Biochemist: The target is a Panacea domain-containing protein from Paracoccaceae, and this site mixes aromatic rings and methionines with charged side chains and loop backbone. How does a small helical binder cover the greasy parts while satisfying the polar ones?

The target sequence is MIQFRFNPVKAAQAVHQMLVWADGTLDFHTLLKAVYFADREMLNKHARPIFGATYRAMNYGPVPLQVYEMLKAEPYWLSEIGADEYPWVRQGSRVSVIRGDNRNPETDHLARIELELLESALNKSRGMTFDQRTRETHGMDWVQGTQRYDERMAYEDMIAPDHPLREELIEDLEAMGPRIVL

The starting minibinder is MENPFSQEDLARFKALSDAYEREAAGEADEPNDGLLDDLDEVAQDVGKQFAKKYPDPFLIGAGYDLLFDLVDQ

Predicted structure:
């Protein structure tokens, strides 16, 4: 199974940037599906994910678990990103930027192409309802994830079945995934 | 495809789904930090009802599509 080392600084910067693009606030489902759309596109077009998150086939579509923990303000990730607090606050199923931090977030750990994919994915996700995002993300990668013991989605299943380099990409990432600095 | 869901579970799912939509719109009076997890738990329960009637595991996505269709009526 393909595995990556999760990059928490990139994830925090991406969440913060997406919140700023969304005029300061987003609900969990919109944000989590935007992350999934961006990661899937990055994987298929550029042979690696953005963050290296672990995806679970939750009932309302794929969830990047570490990002979900960050949105819930789990304290574990604060030490990993070198911060005393997240640049957002959580109220129920929404996150909002902290007042006074509505400026340009730091994105120095994100490549230009990663930012482009995140913005495109966010616009796509925001254009959908909860129902539409759920239906759209119950694809075969999610279906196969539901069959696993821990509902873990496999990155190989997120690669398009007709990807022209599918088998080579899977082989390369199985060998090198944990060593790739994302 | 016949409705495999109990009226009780359809009502639970609709209530939580409507509550999520209100929170997502910033219109909830008392936001609930556990709402998305509660919704996932109900979805798990209704998924078991669907799987009991339609045991092919590759139909689970269609089961959730049916669930959304029924609560949107």
């Amino acid at each position: 199974m393909i595995q990556f080392r999760f990059n928490p600084v990139k994830a925090a910067q991406a969440v913060h940037q997406m919140l700023v693009w969304a005029d300061g606030t987003l609900d969990f489902h919109t944000l989590l599906k935007a992350v999934y759309f961006a990661d899937r596109e990055m994987l298929n077009k550029h042979a690696r994910p953005i963050f290296g998150a672990t995806y679970r086939a939750m009932n309302y579509g794929p969830v990047p678990l570490q990002v979900y923990e960050m949105l819930k303000a789990e304290p574990y990730w604060l030490s990993e990103i070198g911060a005393d607090e997240y640049p957002w606050v959580r109220q129920g199923s929404r996150v909002s930027v902290i007042r006074g931090d509505n400026r340009n977030p730091e994105t120095d750990h994100l490549a230009r192409i990663e930012l482009e994919l995140l913005e495109s994915a966010l616009n796509k996700s925001r254009g959908m309802t909860f129902d539409q995002r759920t239906r759209e993300t119950h694809g075969m990668d999610w279906v196969q994830g539901t069959q696993r013991y821990d509902e873990r989605m496999a990155y190989e299943d997120m690669i398009a079945p007709d990807h022209p380099l599918r088998e080579e990409l899977i082989e390369d990432l199985e060998a090198m995934g944990p060593r790739i600095v994302l | 495809m016949e409705n495999p869901f109990s009226q009780e579970d359809l009502a639970r799912f609709k209530a939580l789904s409507d509550a999520y939509e209100r929170e997502a719109a910033g219109e909830a009076d008392e936001p609930n930090d556990g709402l998305l997890d509660d919704l996932d738990e109900v979805a798990q329960d209704v998924g078991k009802q669907f799987a009991k009637k339609y045991p092919d595991p590759f139909l689970i996505g269609a089961g959730y599509d049916l669930l959304f269709d029924l609560v949107d009526q």

Structural biologist: We can compare each variant with its parent, the best design so far. All the structures and outcomes are model predictions, untested by experiment.

Biochemist: What happens with A25→R and D65→N together in the binder?

Structural biologist: A25, in helix 1, grazes target R94, while D65, in helix 3, rests against target R135 and hydrogen-bonds to it through the backbone. The pair is predicted to be harmless, and the parent stays. R25 still only grazes R94, and N65 keeps the aspartate's contacts, which apparently need no negative charge.

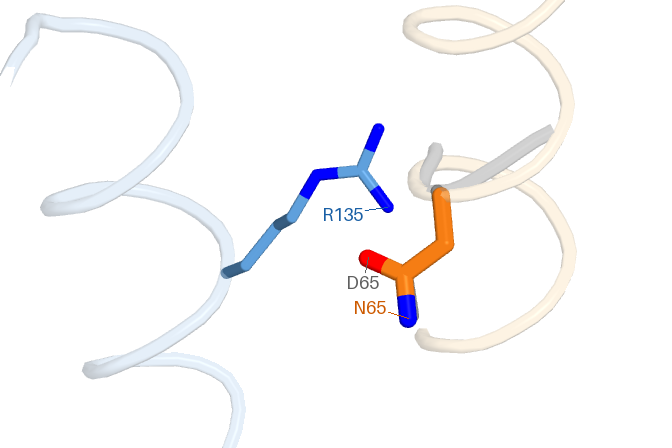
Binder D65→N beside target R135, with the old side chain gray, the new one orange and the target residue blue. Throughout, dashed lines are the polar contacts of just the one model drawn; the text follows the consensus of the predictions, so the two can differ.

Biochemist: And L39→N?

Structural biologist: L39, in helix 2, lies against target Y60 and F130, with a backbone hydrogen bond to Y60. Predicted affinity decreases sharply. The variant has no reliable pose, so its contacts are unknown, but a polar amide is probably a poor substitute for leucine against aromatic rings.

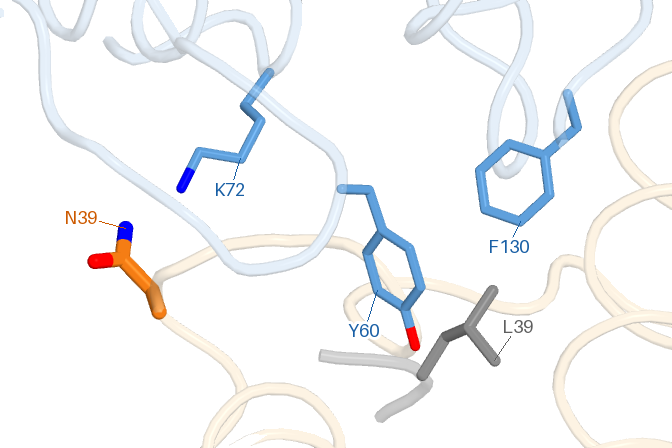
L39→N, overlaid on the parent's pose, with target Y60, K72 and F130.

Biochemist: What about G61→A?

Structural biologist: G61, in helix 3, lightly touches target H138 and W142. The mutation is expected to enhance affinity, and this variant becomes the parent. A61 also brushes target V143, although binder L36 and F58 lose some packing. Alanine may help by steadying the helix and filling a little space.

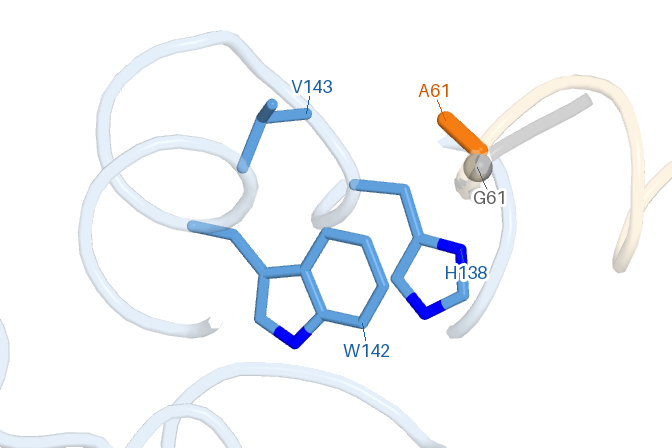
G61→A with target H138, W142 and V143.

Biochemist: How does E21→Q fare?

Structural biologist: E21, in helix 1, skims target T129 and F130. Predicted affinity is essentially unchanged, so the mutation is left behind. Q21 settles against F130, while binder D37 loses its hydrogen bond to target Y68 and binder D40 its packing on target M58. Gains and losses may cancel.

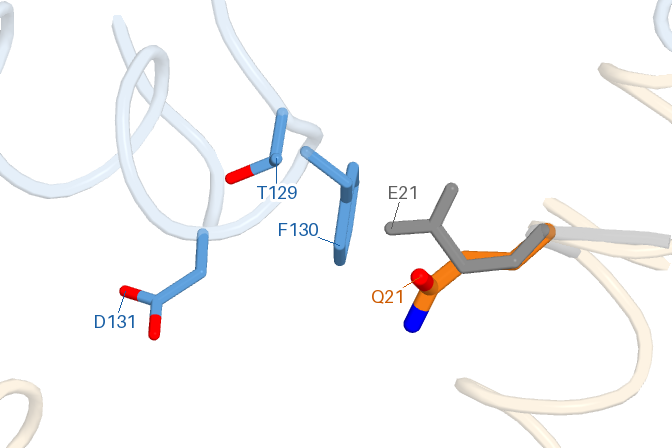
E21→Q with target T129, F130 and D131.

Biochemist: And F58→M?

Structural biologist: Binder F58, in helix 3, leans on target M140. Methionine is predicted to be harmless, but is not adopted. It makes the same contact, suggesting that a flexible hydrophobic chain can stand in for the ring.

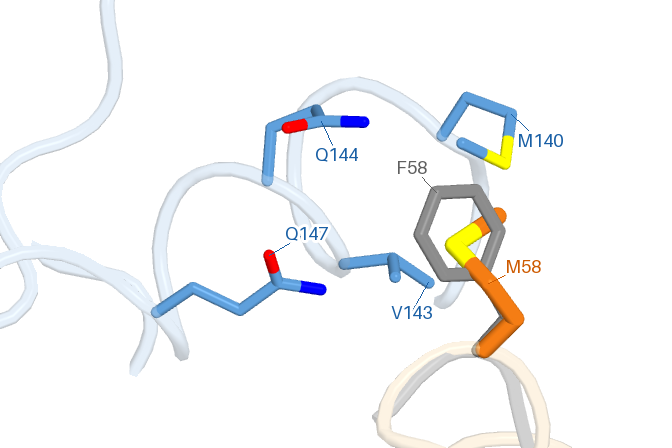
F58→M with target M140, V143, Q144 and Q147.

Biochemist: What does A43→V do?

Structural biologist: A43, in helix 2, sits against target N59. Valine is expected to reduce affinity. It touches both N59 and Y60 of the target, but binder D40 no longer packs against target M58 and N59. The branched side chain probably crowds this loop, and it also suits a helix less well.

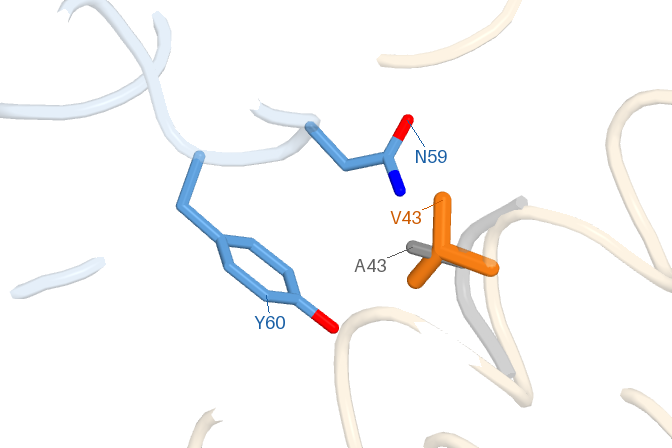
A43→V with target N59 and Y60.

Biochemist: What about D33→E with D69→S?

Structural biologist: D33, in a binder loop, forms a salt bridge with target R90 and hydrogen-bonds to the backbone of target G92. D69, in helix 3, pairs with target R135. Together the mutations are predicted to be harmful. E33 keeps the packing and backbone hydrogen bond with R90 but loses the salt bridge and the G92 bond, and S69 has no lasting contact. Those losses probably matter, though neither mutation can be blamed individually.

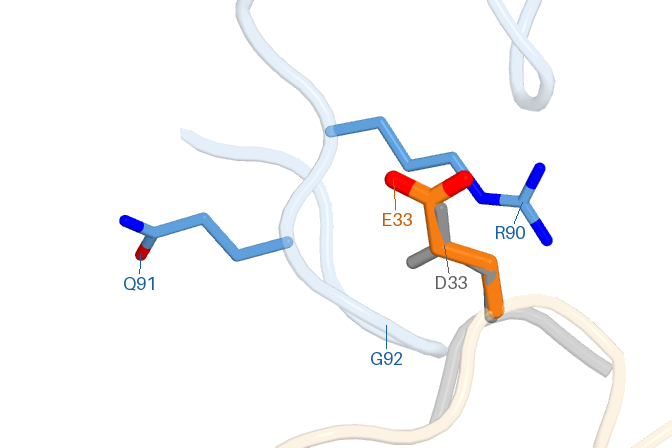
D33→E with target R90, Q91 and G92.

Biochemist: And F68→Y in the binder?

Structural biologist: F68, in helix 3, covers target F130, D131 and T134. Predicted affinity holds level, and the parent stays. Tyrosine keeps that packing, so the hydroxyl seems to be tolerated. Elsewhere, binder D37 gains a salt bridge to target K72 and binder Q44 a hydrogen bond to target E151, without evident benefit.

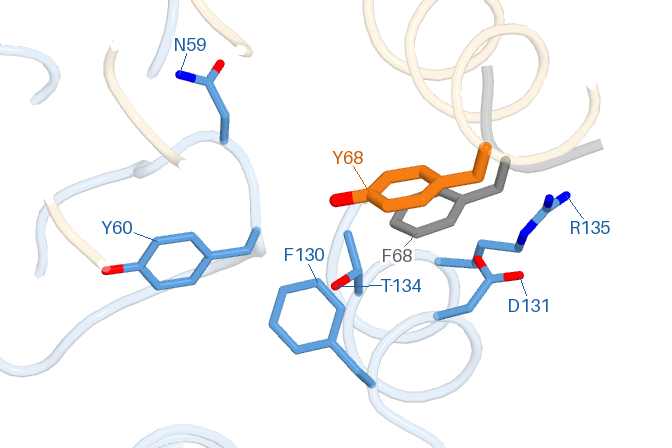
F68→Y with target N59, Y60, F130, D131, T134 and R135.

Biochemist: How about A43→S?

Structural biologist: The parent's alanine again rests on target N59. This mutation is predicted to be harmless and is not kept. Serine touches N59 and also packs against and hydrogen-bonds to target Y60, while binder D40 loses contact with target M58. It is presumably small enough to fit where valine crowds.

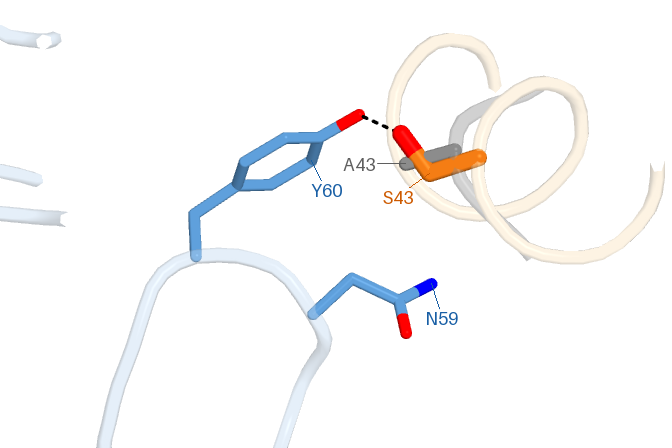
A43→S with target N59 and Y60.

Biochemist: What comes of Q44→K with Y64→F?

Structural biologist: Q44, in helix 2, now only grazes target N59. Y64, in helix 3, hydrogen-bonds to N59 and nestles against it and target H138 and W142. Predicted affinity barely moves, leaving the parent in place. K44 brushes target N59 and E151, and F64 keeps the packing without the hydrogen bond. The ring may matter more than the hydroxyl, though a new salt bridge between binder D37 and target K72 could mask a loss.

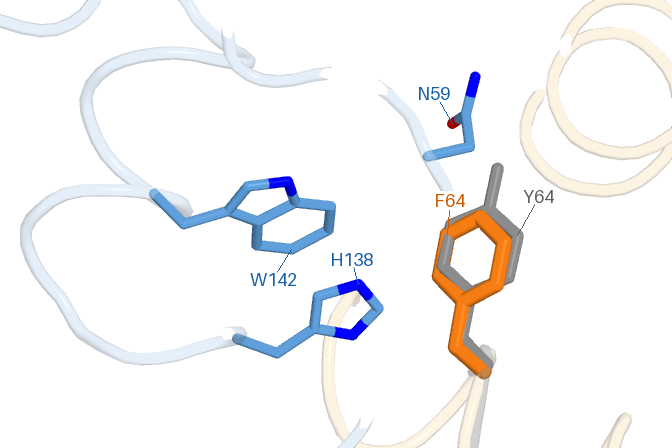
Y64→F with target N59, H138 and W142.

Biochemist: And D65→P?

Structural biologist: In this parent, D65 makes only slight contact with target R135. Proline is expected to reduce affinity greatly. P65 packs against R135 and forms a backbone hydrogen bond with it, but binder P57 loses target Q147. Since asparagine is tolerated here, the likely cause is proline distorting helix 3, as it has no backbone NH to donate.

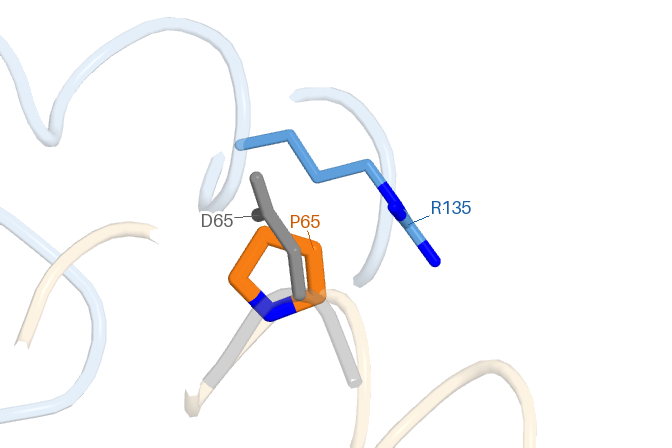
D65→P with target R135.

Biochemist: What about D40→M?

Structural biologist: D40, in helix 2, lies along target M58, N59 and Y60, hydrogen-bonding to both the side chain and backbone of N59. The mutation is predicted to be very harmful. Methionine retains only the M58 packing and a bond from its own backbone to N59. It cannot reproduce the carboxylate's hydrogen bonds, which probably anchor this loop.

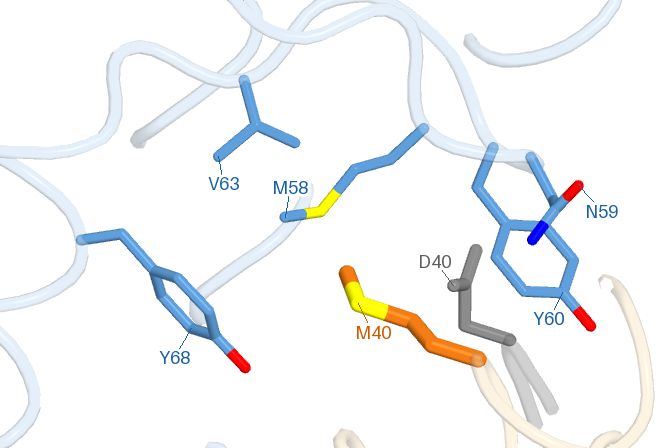
D40→M with target M58, N59, Y60, V63 and Y68.

Biochemist: And K53→A?

Structural biologist: K53, in helix 2, has no persistent contact with the target. Predicted affinity increases, and the variant becomes the parent. A53 makes no steady contact either, and binder D37 and D40 actually lose some interactions, so the contacts do not explain the gain.

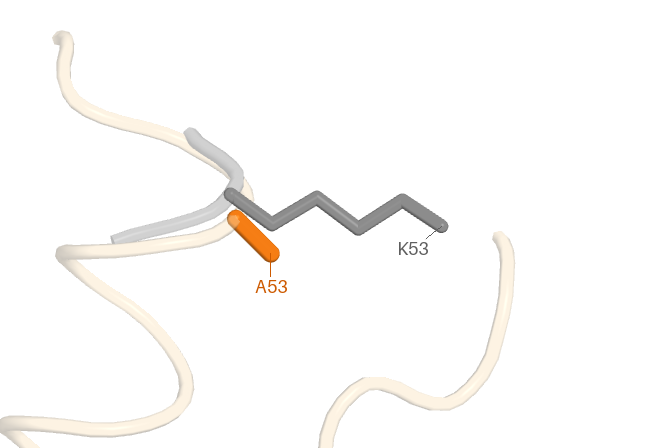
K53→A, with no target residue near enough to show.

Biochemist: What does F58→M do in this parent?

Structural biologist: Binder F58 still rests on target M140. Once more the swap is predicted to be harmless, and phenylalanine stays. Methionine reaches target V143 as well as M140, and binder I60 picks up target T146, but the extra packing seems to add little.

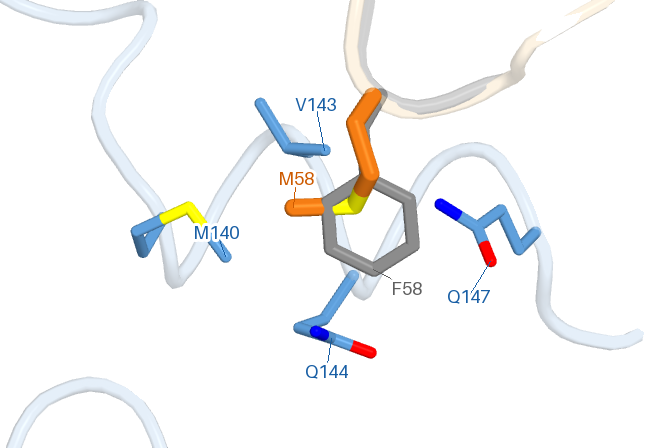
F58→M in the K53→A background, with target M140, V143, Q144 and Q147.

Biochemist: And P31→F with A43→G?

Structural biologist: P31, in the loop after helix 1, skims target Q91 and G92, while A43 now contacts target N59 and Y60. The combination is predicted to be helpful, and both are kept. F31 lies against target Q91 and R94, and G43 makes a backbone hydrogen bond to Y60. Binder L36 gains target S93, while binder A24 loses its bond to R94. The ring may supply useful surface and glycine may allow a closer approach, but their contributions cannot be separated.

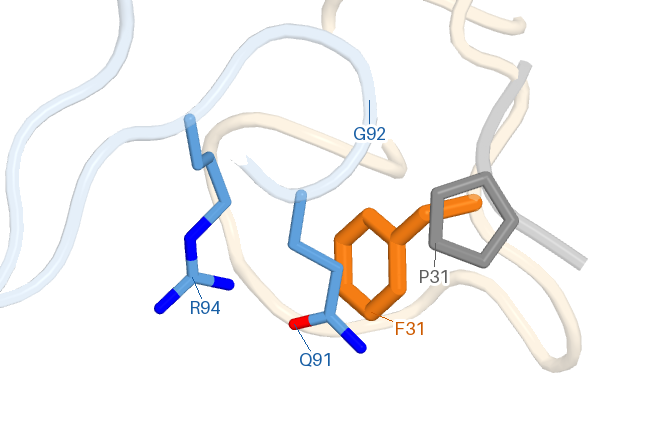
P31→F with target Q91, G92 and R94.

Biochemist: Which design comes out best overall?

Structural biologist: That one, carrying P31→F, A43→G, K53→A and G61→A. Its predicted affinity is far higher than the starting design's, and its interface is modelled with confidence.

Its sequence is MENPFSQEDLARFKALSDAYEREAAGEADEFNDGLLDDLDEVGQDVGKQFAKAYPDPFLIAAGYDLLFDLVDQ

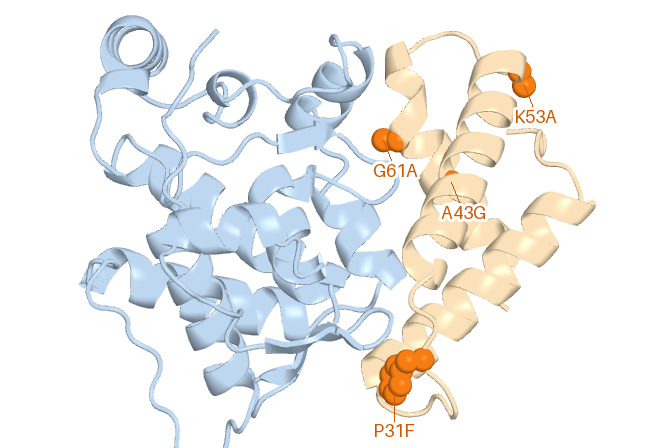
The final complex, with the target pale blue, the binder pale orange and the side chains that differ from the start as orange spheres.

Biochemist: So what does this target want from a binder?

Structural biologist: The predictions favor a hydrophobic residue at binder position 39, against target Y60 and F130, and aspartate at 40, bonding to target N59. They favor a small residue at 43, alanine over glycine at 61, and alanine over lysine at 53. Phenylalanine at 31 looks useful, at least alongside glycine at 43.

Along helix 3, either phenylalanine or tyrosine appears to serve at 64 and 68, and phenylalanine or methionine at 58. Binder Y20 also contacts target D27, H29, S93 and F130, though no variant tests it. The aspartates at 33 and 69, facing target arginines, are best retained. The changes to avoid are a polar amide at 39, a greasy replacement at 40, branched bulk at 43 and proline in the middle of helix 3.